# A minibinder for a cryptophyte GAE domain

The starting design is a 92-residue minibinder that lays four β-strands against its target, a GAE domain-containing protein from Cryptophyceae. All structures and binding effects described here are computed, and none has been measured.

Target sequence: MATPQAPVAAPTPVGGGGLGLSAAGNPQMLAYDKNGITARMELVKHPSNKTLTQINASFTSSNAVPVTNFTFQAAVPKHAKLQINPPSSTTIPPSNSGTVTQVFRISNPMHDQKILSMRIKLDFALNGNSVSDVVQLDCFPPGV

Starting design: QEEEEKEEYIDFTFTADGITFSFLAAVDEEEEEEENDAIVQYTFDGRAYNLNGTIIKYRDPDGDIEYILRFQLEDKKYEFVFNKDNKEARVQ

Modelled complex:
Amino acid sequence: MATPQAPVAAPTPVGGGGLGLSAAGNPQMLAYDKNGITARMELVKHPSNKTLTQINASFTSSNAVPVTNFTFQAAVPKHAKLQINPPSSTTIPPSNSGTVTQVFRISNPMHDQKILSMRIKLDFALNGNSVSDVVQLDCFPPGV
Amino acid sequence: QEEEEKEEYIDFTFTADGITFSFLAAVDEEEEEEENDAIVQYTFDGRAYNLNGTIIKYRDPDGDIEYILRFQLEDKKYEFVFNKDNKEARVQ
């Protein structure tokens, strides 16, 4: 008899970073939501190697003007390896009119022992001002 | 049973040879003189590029903690020495 029990992971205190699952069934998370800029990450686990995860990052902006000179950096703990591909653009279109994308790849031998921690840095120009924002990202689901 | 390692994060922006470089790296808080991965970014012609480098935390003769960032762009090797308070860098 199938149980109606959804496997409720313990209520997670990891904060409100999770966005449920993508249409492809992969976990999604909110990495940044400030300055009118929203960064979302879809986490795609390698089908046969559990240490490998691809992150499909997407950036949108609700600002009325473009976000320019946009760059996104990340760092992971020493036990993990990170590869950052070039972004699709360094300009985020205004008014949620387009999306900038960027792919990251992580190799994490401790995927089953520690929850991944990541520090991110966003640099951009908006309304004639340069902004640099550094944020600790601690809301990864287990297994990454 | 072992305690978790604690990470220290270092970010810095500097200019050399007319190019502005930026990096963000994690180093172990308690380990010195071990190489850690660093990703160094620069922008050219409206495009962002990432270079693989290393960062080492060490103690100078006066007992102060300093960092050495090393990376290569094309044929040129860069070495930058800095501390958190002074944030000065020099090319190799």
């Amino acid at each position: 008899m199938a149980t109606p029990q959804a496997p409720v992971a313990a209520p997670t205190p990891v904060g409100g970073g999770g966005l449920g699952l993508s249409a492809a069934g992969n976990p999604q998370m909110l990495a940044y939501d400030k300055n009118g800029i929203t960064a979302r990450m879809e986490l795609v686990k390698h089908p046969s190697n559990k240490t490998l995860t691809q992150i499909n990052a997407s950036f949108t902006s609700s600002n009325a003007v473009p976000v320019t000179n946009f760059t996104f950096q990340a760092a992971v703990p020493k036990h993990a390896k990170l590869q950052i591909n070039p972004p699709s653009s360094t300009t985020i279109p205004p008014s949620n009119s387009g999306t900038v994308t960027q792919v990251f790849r992580i190799s994490n031998p401790m995927h089953d022992q520690k929850i991944l921690s990541m520090r991110i840095k966003l640099d951009f120009a908006l309304n004639g001002n340069s902004v640099s924002d550094v944020v600790q990202l601690d809301c990864f689901p287990p297994g990454v | 049973q072992e305690e978790e390692e604690k990470e220290e994060y270092i970010d810095f922006t500097f200019t050399a040879d007319g190019i502005t470089f930026s990096f963000l790296a994690a180093v172990d808080e308690e380990e010195e003189e071990e190489e850690n991965d660093a990703i160094v970014q620069y922008t050219f012609d409206g495009r962002a590029y990432n270079l693989n480098g290393t960062i080492i935390k060490y103690r100078d003769p006066d007992g102060d903690i300093e960092y050495i960032l090393r990376f290569q762009l094309e044929d040129k090797k860069y070495e930058f020495v800095f501390n958190k308070d002074n944030k000065e860098a020099r090319v190799q």

The binder's Tyr9 and Leu24 lie over target Ala75 and Arg119, while its Ile39 rests on target Leu82 and Ile84. Binder Ser22 and Gln41 hydrogen-bond to target Gln73 and Thr71, respectively. Around them, acidic binder residues form salt bridges with target Lys78, Lys81 and Lys121.

Each mutant is made from the working design, the best so far, and compared with it. Changed residues always belong to the binder.

## The second strand and its neighbours

What happens when Glu5 changes to Gln and Leu24 to Glu?

Result: The mutant comes out far behind in the prediction, with no reliable placement on the target. Loop residue Glu5 only grazes target Lys114, whereas Leu24, on the second strand, nestles among target Gln73, Ala74, Ala75, Arg119 and Ile120. Burying a charge there is the likelier problem, though the changes are not separated.

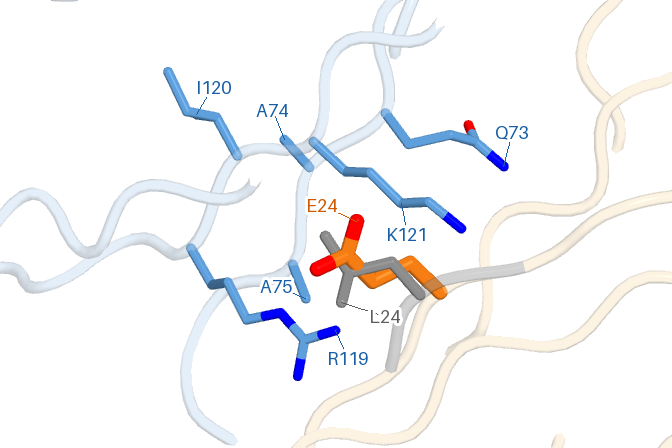
Leu24 to Glu beside target Gln73, Ala75, Arg119 and Ile120, with the old side chain gray, the new one orange and target residues blue. In every panel, a dashed line is a polar contact in that particular model; a bond that most other predictions lack is treated as absent in the text.

What about Ser22 to Thr with Ala26 to Arg, both on the second strand?

Result: Binding is predicted to be weaker. Thr22 keeps serine's hydrogen bond to target Lys121 but loses the bonds to target Gln73, including the backbone one. Arg26 reaches target Pro77 and Lys78, and binder Asp28 replaces Glu31 in a salt bridge to that lysine. Either the lost bonds or the new positive charge beside a lysine could be responsible.

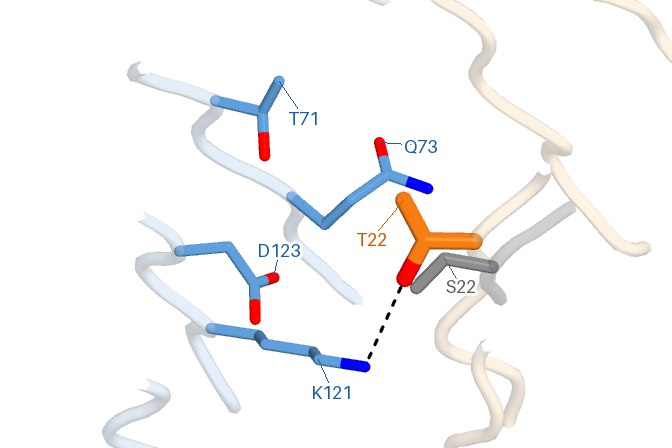
Ser22 to Thr, with target Thr71, Gln73, Lys121 and Asp123.

How does Glu7 to Ile fare together with Leu24 to Trp?

Result: The pair falls far behind in the prediction and yields no trustworthy complex. In the working design, first-strand Glu7 rests against target Pro77, a contact that isoleucine could plausibly make. The more likely obstacle is tryptophan, which may be too bulky for leucine's place over target Ala74 and Ala75.

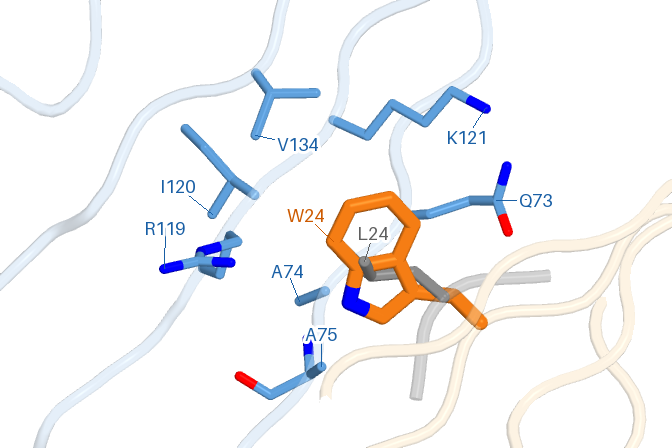
Leu24 to Trp, with target Gln73, Ala74, Ala75, Arg119 and Ile120.

## The third and fourth strands

What does Asp37 to Trp do on the third strand?

Result: This mutant is predicted to bind much more weakly. Aspartate forms a salt bridge with target Lys81, while tryptophan merely lies against it. Nonpolar contact apparently cannot replace the charge pairing.

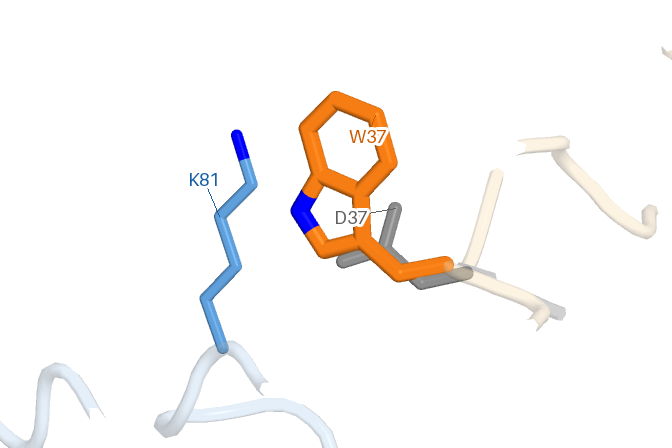
Asp37 to Trp beside target Lys81.

And Val40 to Gln, on the same strand?

Result: It comes out far behind in the prediction, and the binder finds no dependable position. Val40 has no steady target contact, so contacts do not explain this. Because side chains alternate sides along a strand, it probably faces the binder's core, where a polar amide could upset the fold.

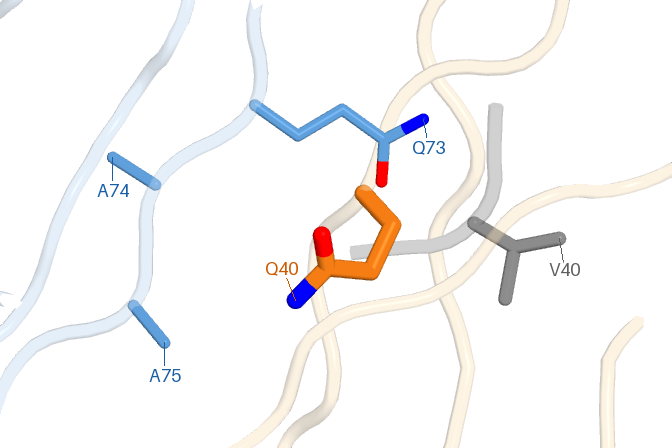
Val40 to Gln, with target Gln73, Ala74 and Ala75.

What follows from Asn36 to His plus Arg47 to Leu?

Result: The prediction puts this mutant behind. On the third strand, histidine leans on target Lys78, which asparagine only brushes. On the fourth, both arginine and leucine just skim target Thr90. These contacts offer no clear cause.

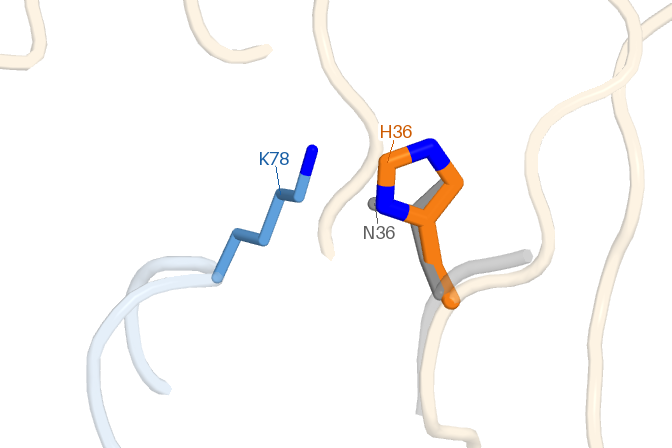
Asn36 to His beside target Lys78.

What happens with Asn50 to Tyr on the fourth strand?

Result: The mutant is predicted to bind more tightly and becomes the working design. Asparagine touches only target Ile84. Tyrosine keeps that contact, adds target Pro86, and hydrogen-bonds to target Gln102 and the backbone of target Phe72. The site seems to suit a ring that covers nonpolar surface while carrying a hydroxyl to polar partners.

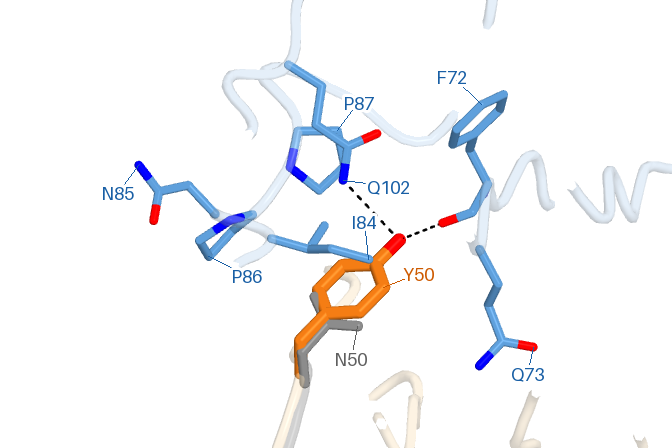
Asn50 to Tyr, with target Phe72, Ile84, Pro86 and Gln102.

## Across the sheet

How do Ser22 to Gln and Asn36 to Gln compare with the working design?

Result: They come out about level in the prediction and are not kept. Gln22 retains the backbone bond to target Gln73 and hydrogen-bonds to target Thr71, Lys121 and Asp123, while position 36 still only brushes target Lys78. Binder Ile39 loses a backbone bond to target Gln73, which may offset the additions, as may the cost of taking polar groups out of water.

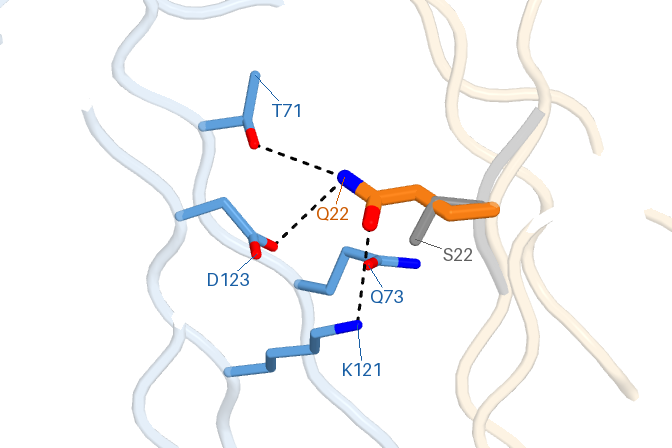
Ser22 to Gln, with target Thr71, Gln73, Lys121 and Asp123.

What about Leu51 to Val with Lys87 to Gly?

Result: Predicted binding is essentially unchanged, and the working design stays. These positions, on the fourth and seventh strands, make no lasting target contact before or after, which fits the lack of effect.

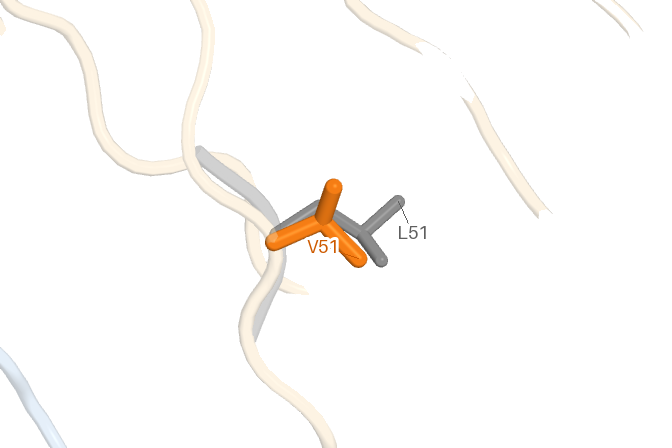
Leu51 to Val, with no target residue close enough to draw.

How does Ala25 to Val fare with Ile39 to Phe?

Result: Much weaker binding is predicted. Second-strand position 25 only grazes target Ala75 either way. Phe39 keeps isoleucine's contacts with target Leu82 and Ile84 and adds target Gln83, but neighbouring binder Gln41 no longer rests against target Gln73. The ring may crowd the interface, although the valine could also contribute.

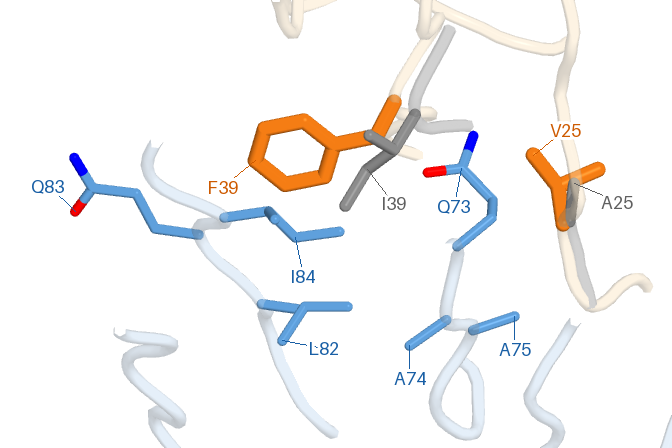
Ile39 to Phe and Ala25 to Val, with target Gln73, Ala75, Leu82, Gln83 and Ile84.

What does Asn52 to Gln do on the fourth strand?

Result: The prediction shows no real difference, so the change is dropped. Asparagine has no steady partner, and the longer glutamine reaches the backbone of target Leu82. That hydrogen bond may be worth little more than one to water.

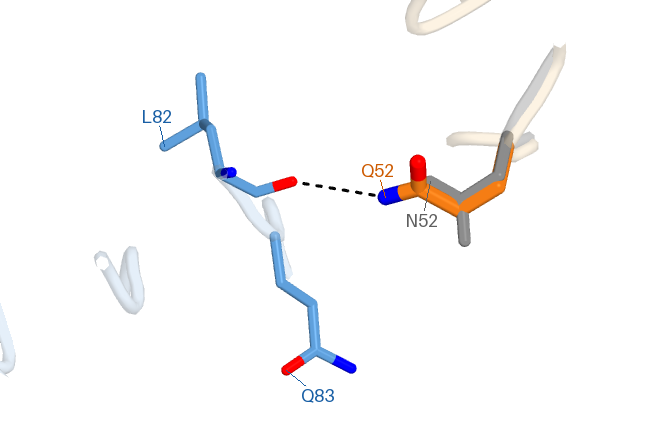
Asn52 to Gln, with target Leu82 and Gln83.

What happens when Gln1 changes to Asn and Gln41 to Met?

Result: This mutant comes out ahead in the prediction, and both changes enter the working design. Position 1 stays clear of the target. Met41 lies against target Thr71 and Gln73 as glutamine does, and may be easier to bury because it has no amide to satisfy. Elsewhere, binder Tyr9 gains a hydrogen bond to target Gln136, while binder Ser22 loses its bond to target Lys121 and binder Ile39 its backbone bond to target Gln73. Methionine is the likelier contributor, but it is not tested alone.

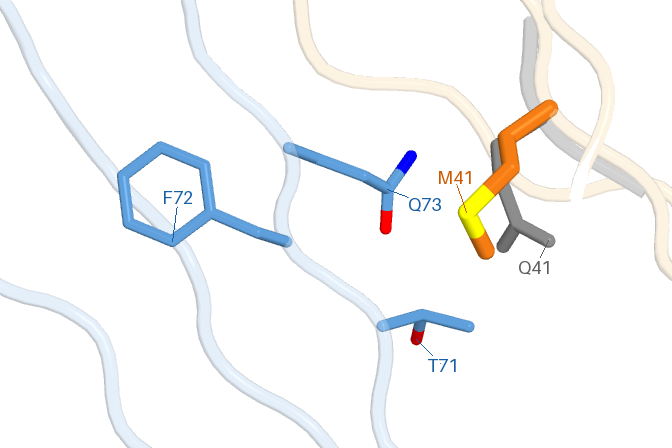
Gln41 to Met, with target Thr71, Phe72 and Gln73.

## The first strand and the interface margins

What is the effect of Tyr9 to Asp on the first strand?

Result: The mutant is predicted to bind more weakly. Tyrosine covers target Ala75, Arg119 and Gln136 and hydrogen-bonds to the last. Aspartate reaches only the arginine, forming a salt bridge, and binder Glu7 slips off target Pro77. The charge pair seems a poor trade for the ring's broad coverage.

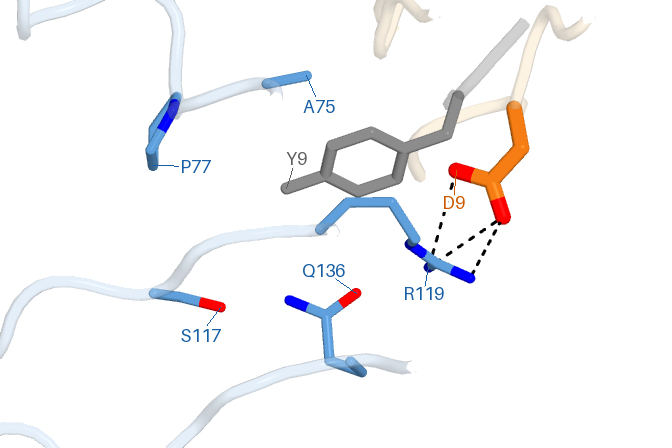
Tyr9 to Asp, with target Ala75, Pro77, Arg119 and Gln136.

What about Glu4 to Asn, in the loop before that strand?

Result: It comes out about even in the prediction and is not adopted. Neither residue holds on to the target. Contacts shift elsewhere, including the loss of binder Tyr9's bond to target Gln136, so that bond may be dispensable.

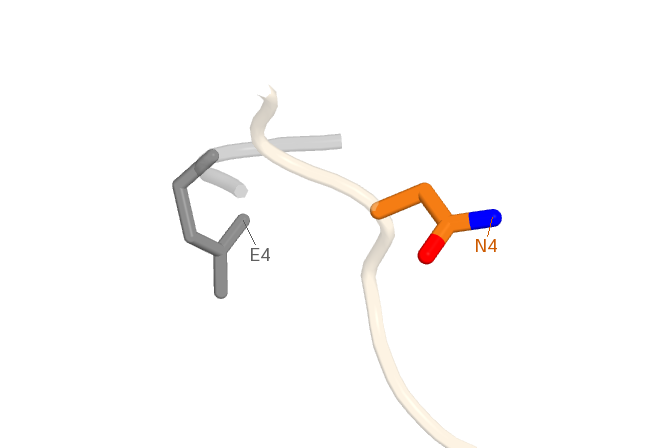
Glu4 to Asn, with the old binder laid onto the new pose and no target residue close enough to draw.

And Glu4 to Asn combined with Ile39 to Val?

Result: Predicted binding hardly moves, and neither change is kept. Position 4 remains out of contact, and valine still meets target Leu82 and Ile84. That patch appears to accept a slightly smaller branched side chain.

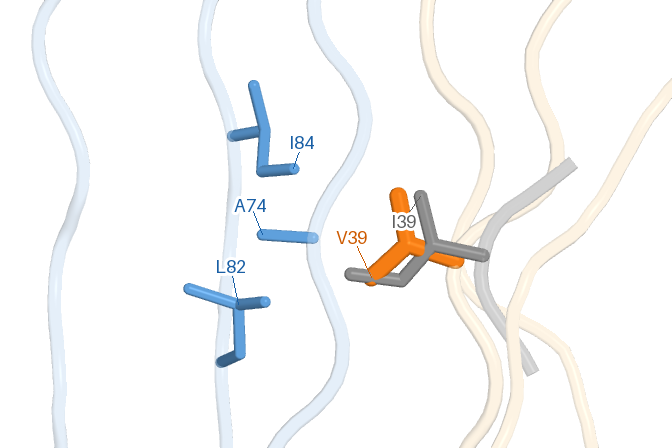
Ile39 to Val, with target Ala74, Leu82 and Ile84.

How does Ala25 to Thr fare?

Result: The prediction is about the same, leaving the working design in place. Threonine, like alanine, only skims target Ala75. Since it resembles valine in shape, its tolerance points toward Phe39 as the trouble in the earlier pair, without proving it.

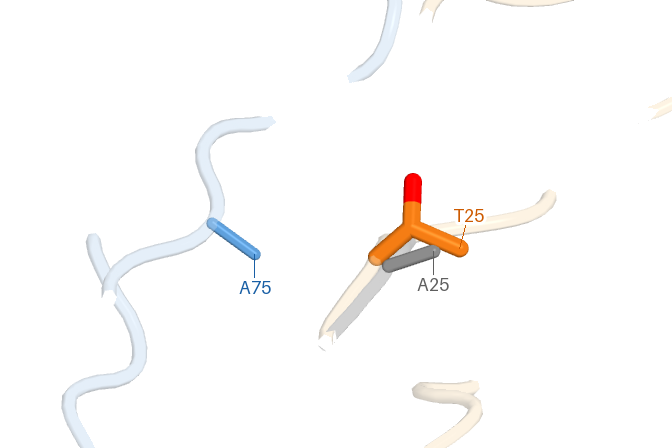
Ala25 to Thr beside target Ala75.

What follows from Glu7 to Leu with Asn52 to Gln?

Result: The pair finishes level in the prediction and is set aside. Leucine rests on target Pro77 as glutamate does, and Gln52 again bonds to the backbone of target Leu82. Position 7 apparently needs no charge, which adds to the suspicion that Trp24, rather than Ile7, upset the earlier mutant.

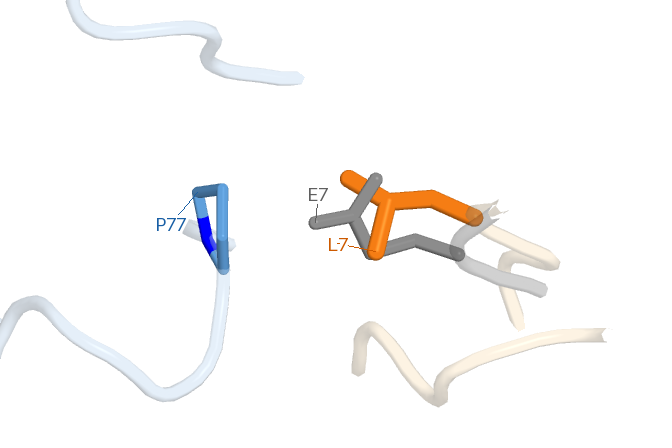
Glu7 to Leu beside target Pro77.

What does Asn52 to Gln do alone, now that the working design carries Met41?

Result: Binding is predicted to stay much the same, and the change is not retained. Here both side chains only brush target Leu82, suggesting that glutamine's hydrogen bond comes and goes.

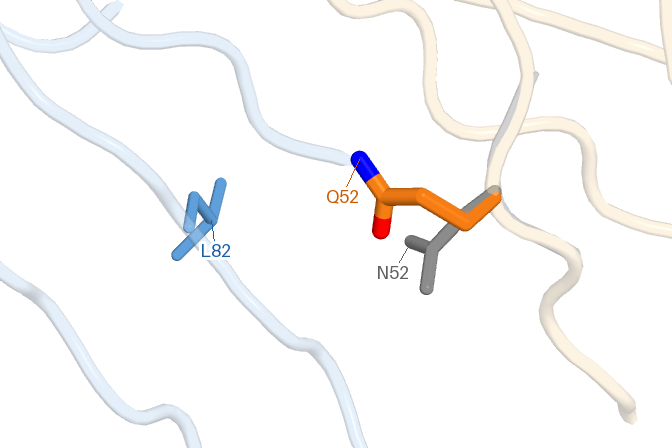
Asn52 to Gln beside target Leu82.

## The interface as a whole

The best design carries Gln1 to Asn, Gln41 to Met and Asn50 to Tyr. It comes out far ahead of the start in the prediction, with a confidently modelled interface.

Final design: NEEEEKEEYIDFTFTADGITFSFLAAVDEEEEEEENDAIVMYTFDGRAYYLNGTIIKYRDPDGDIEYILRFQLEDKKYEFVFNKDNKEARVQ

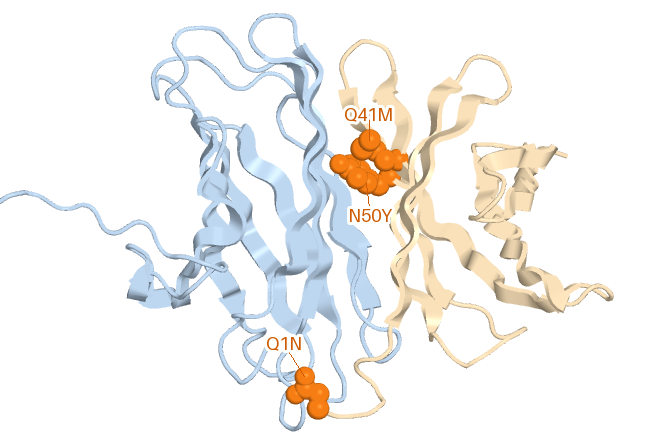
The whole final complex, with the target pale blue, the binder pale orange and side chains that differ from the start as orange spheres.

The predictions favor a binder sheet with well-fitted nonpolar side chains at its centre: leucine at 24 over target Ala74 and Ala75, isoleucine or valine at 39 against target Leu82 and Ile84, and probably methionine at 41 along target Thr71 and Gln73. They favor tyrosine at 50, reaching target Phe72, Ile84, Pro86 and Gln102, and at 9, covering target Ala75 and Arg119.

Among polar positions, they support serine or glutamine at 22, with its backbone bond to target Gln73, and aspartate at 37 facing target Lys81. Binder Asp11, Glu31 and Glu34 also pair with target lysines, though they are never changed.

The predictions argue against swapping Tyr9 for a short acid, Asp37 for a bulky ring or Val40 for a polar amide. Paired changes also caution against charge or bulk at 24 and an aromatic ring at 39, while extra hydrogen bonds at 22 or 52 bring no clear predicted gain.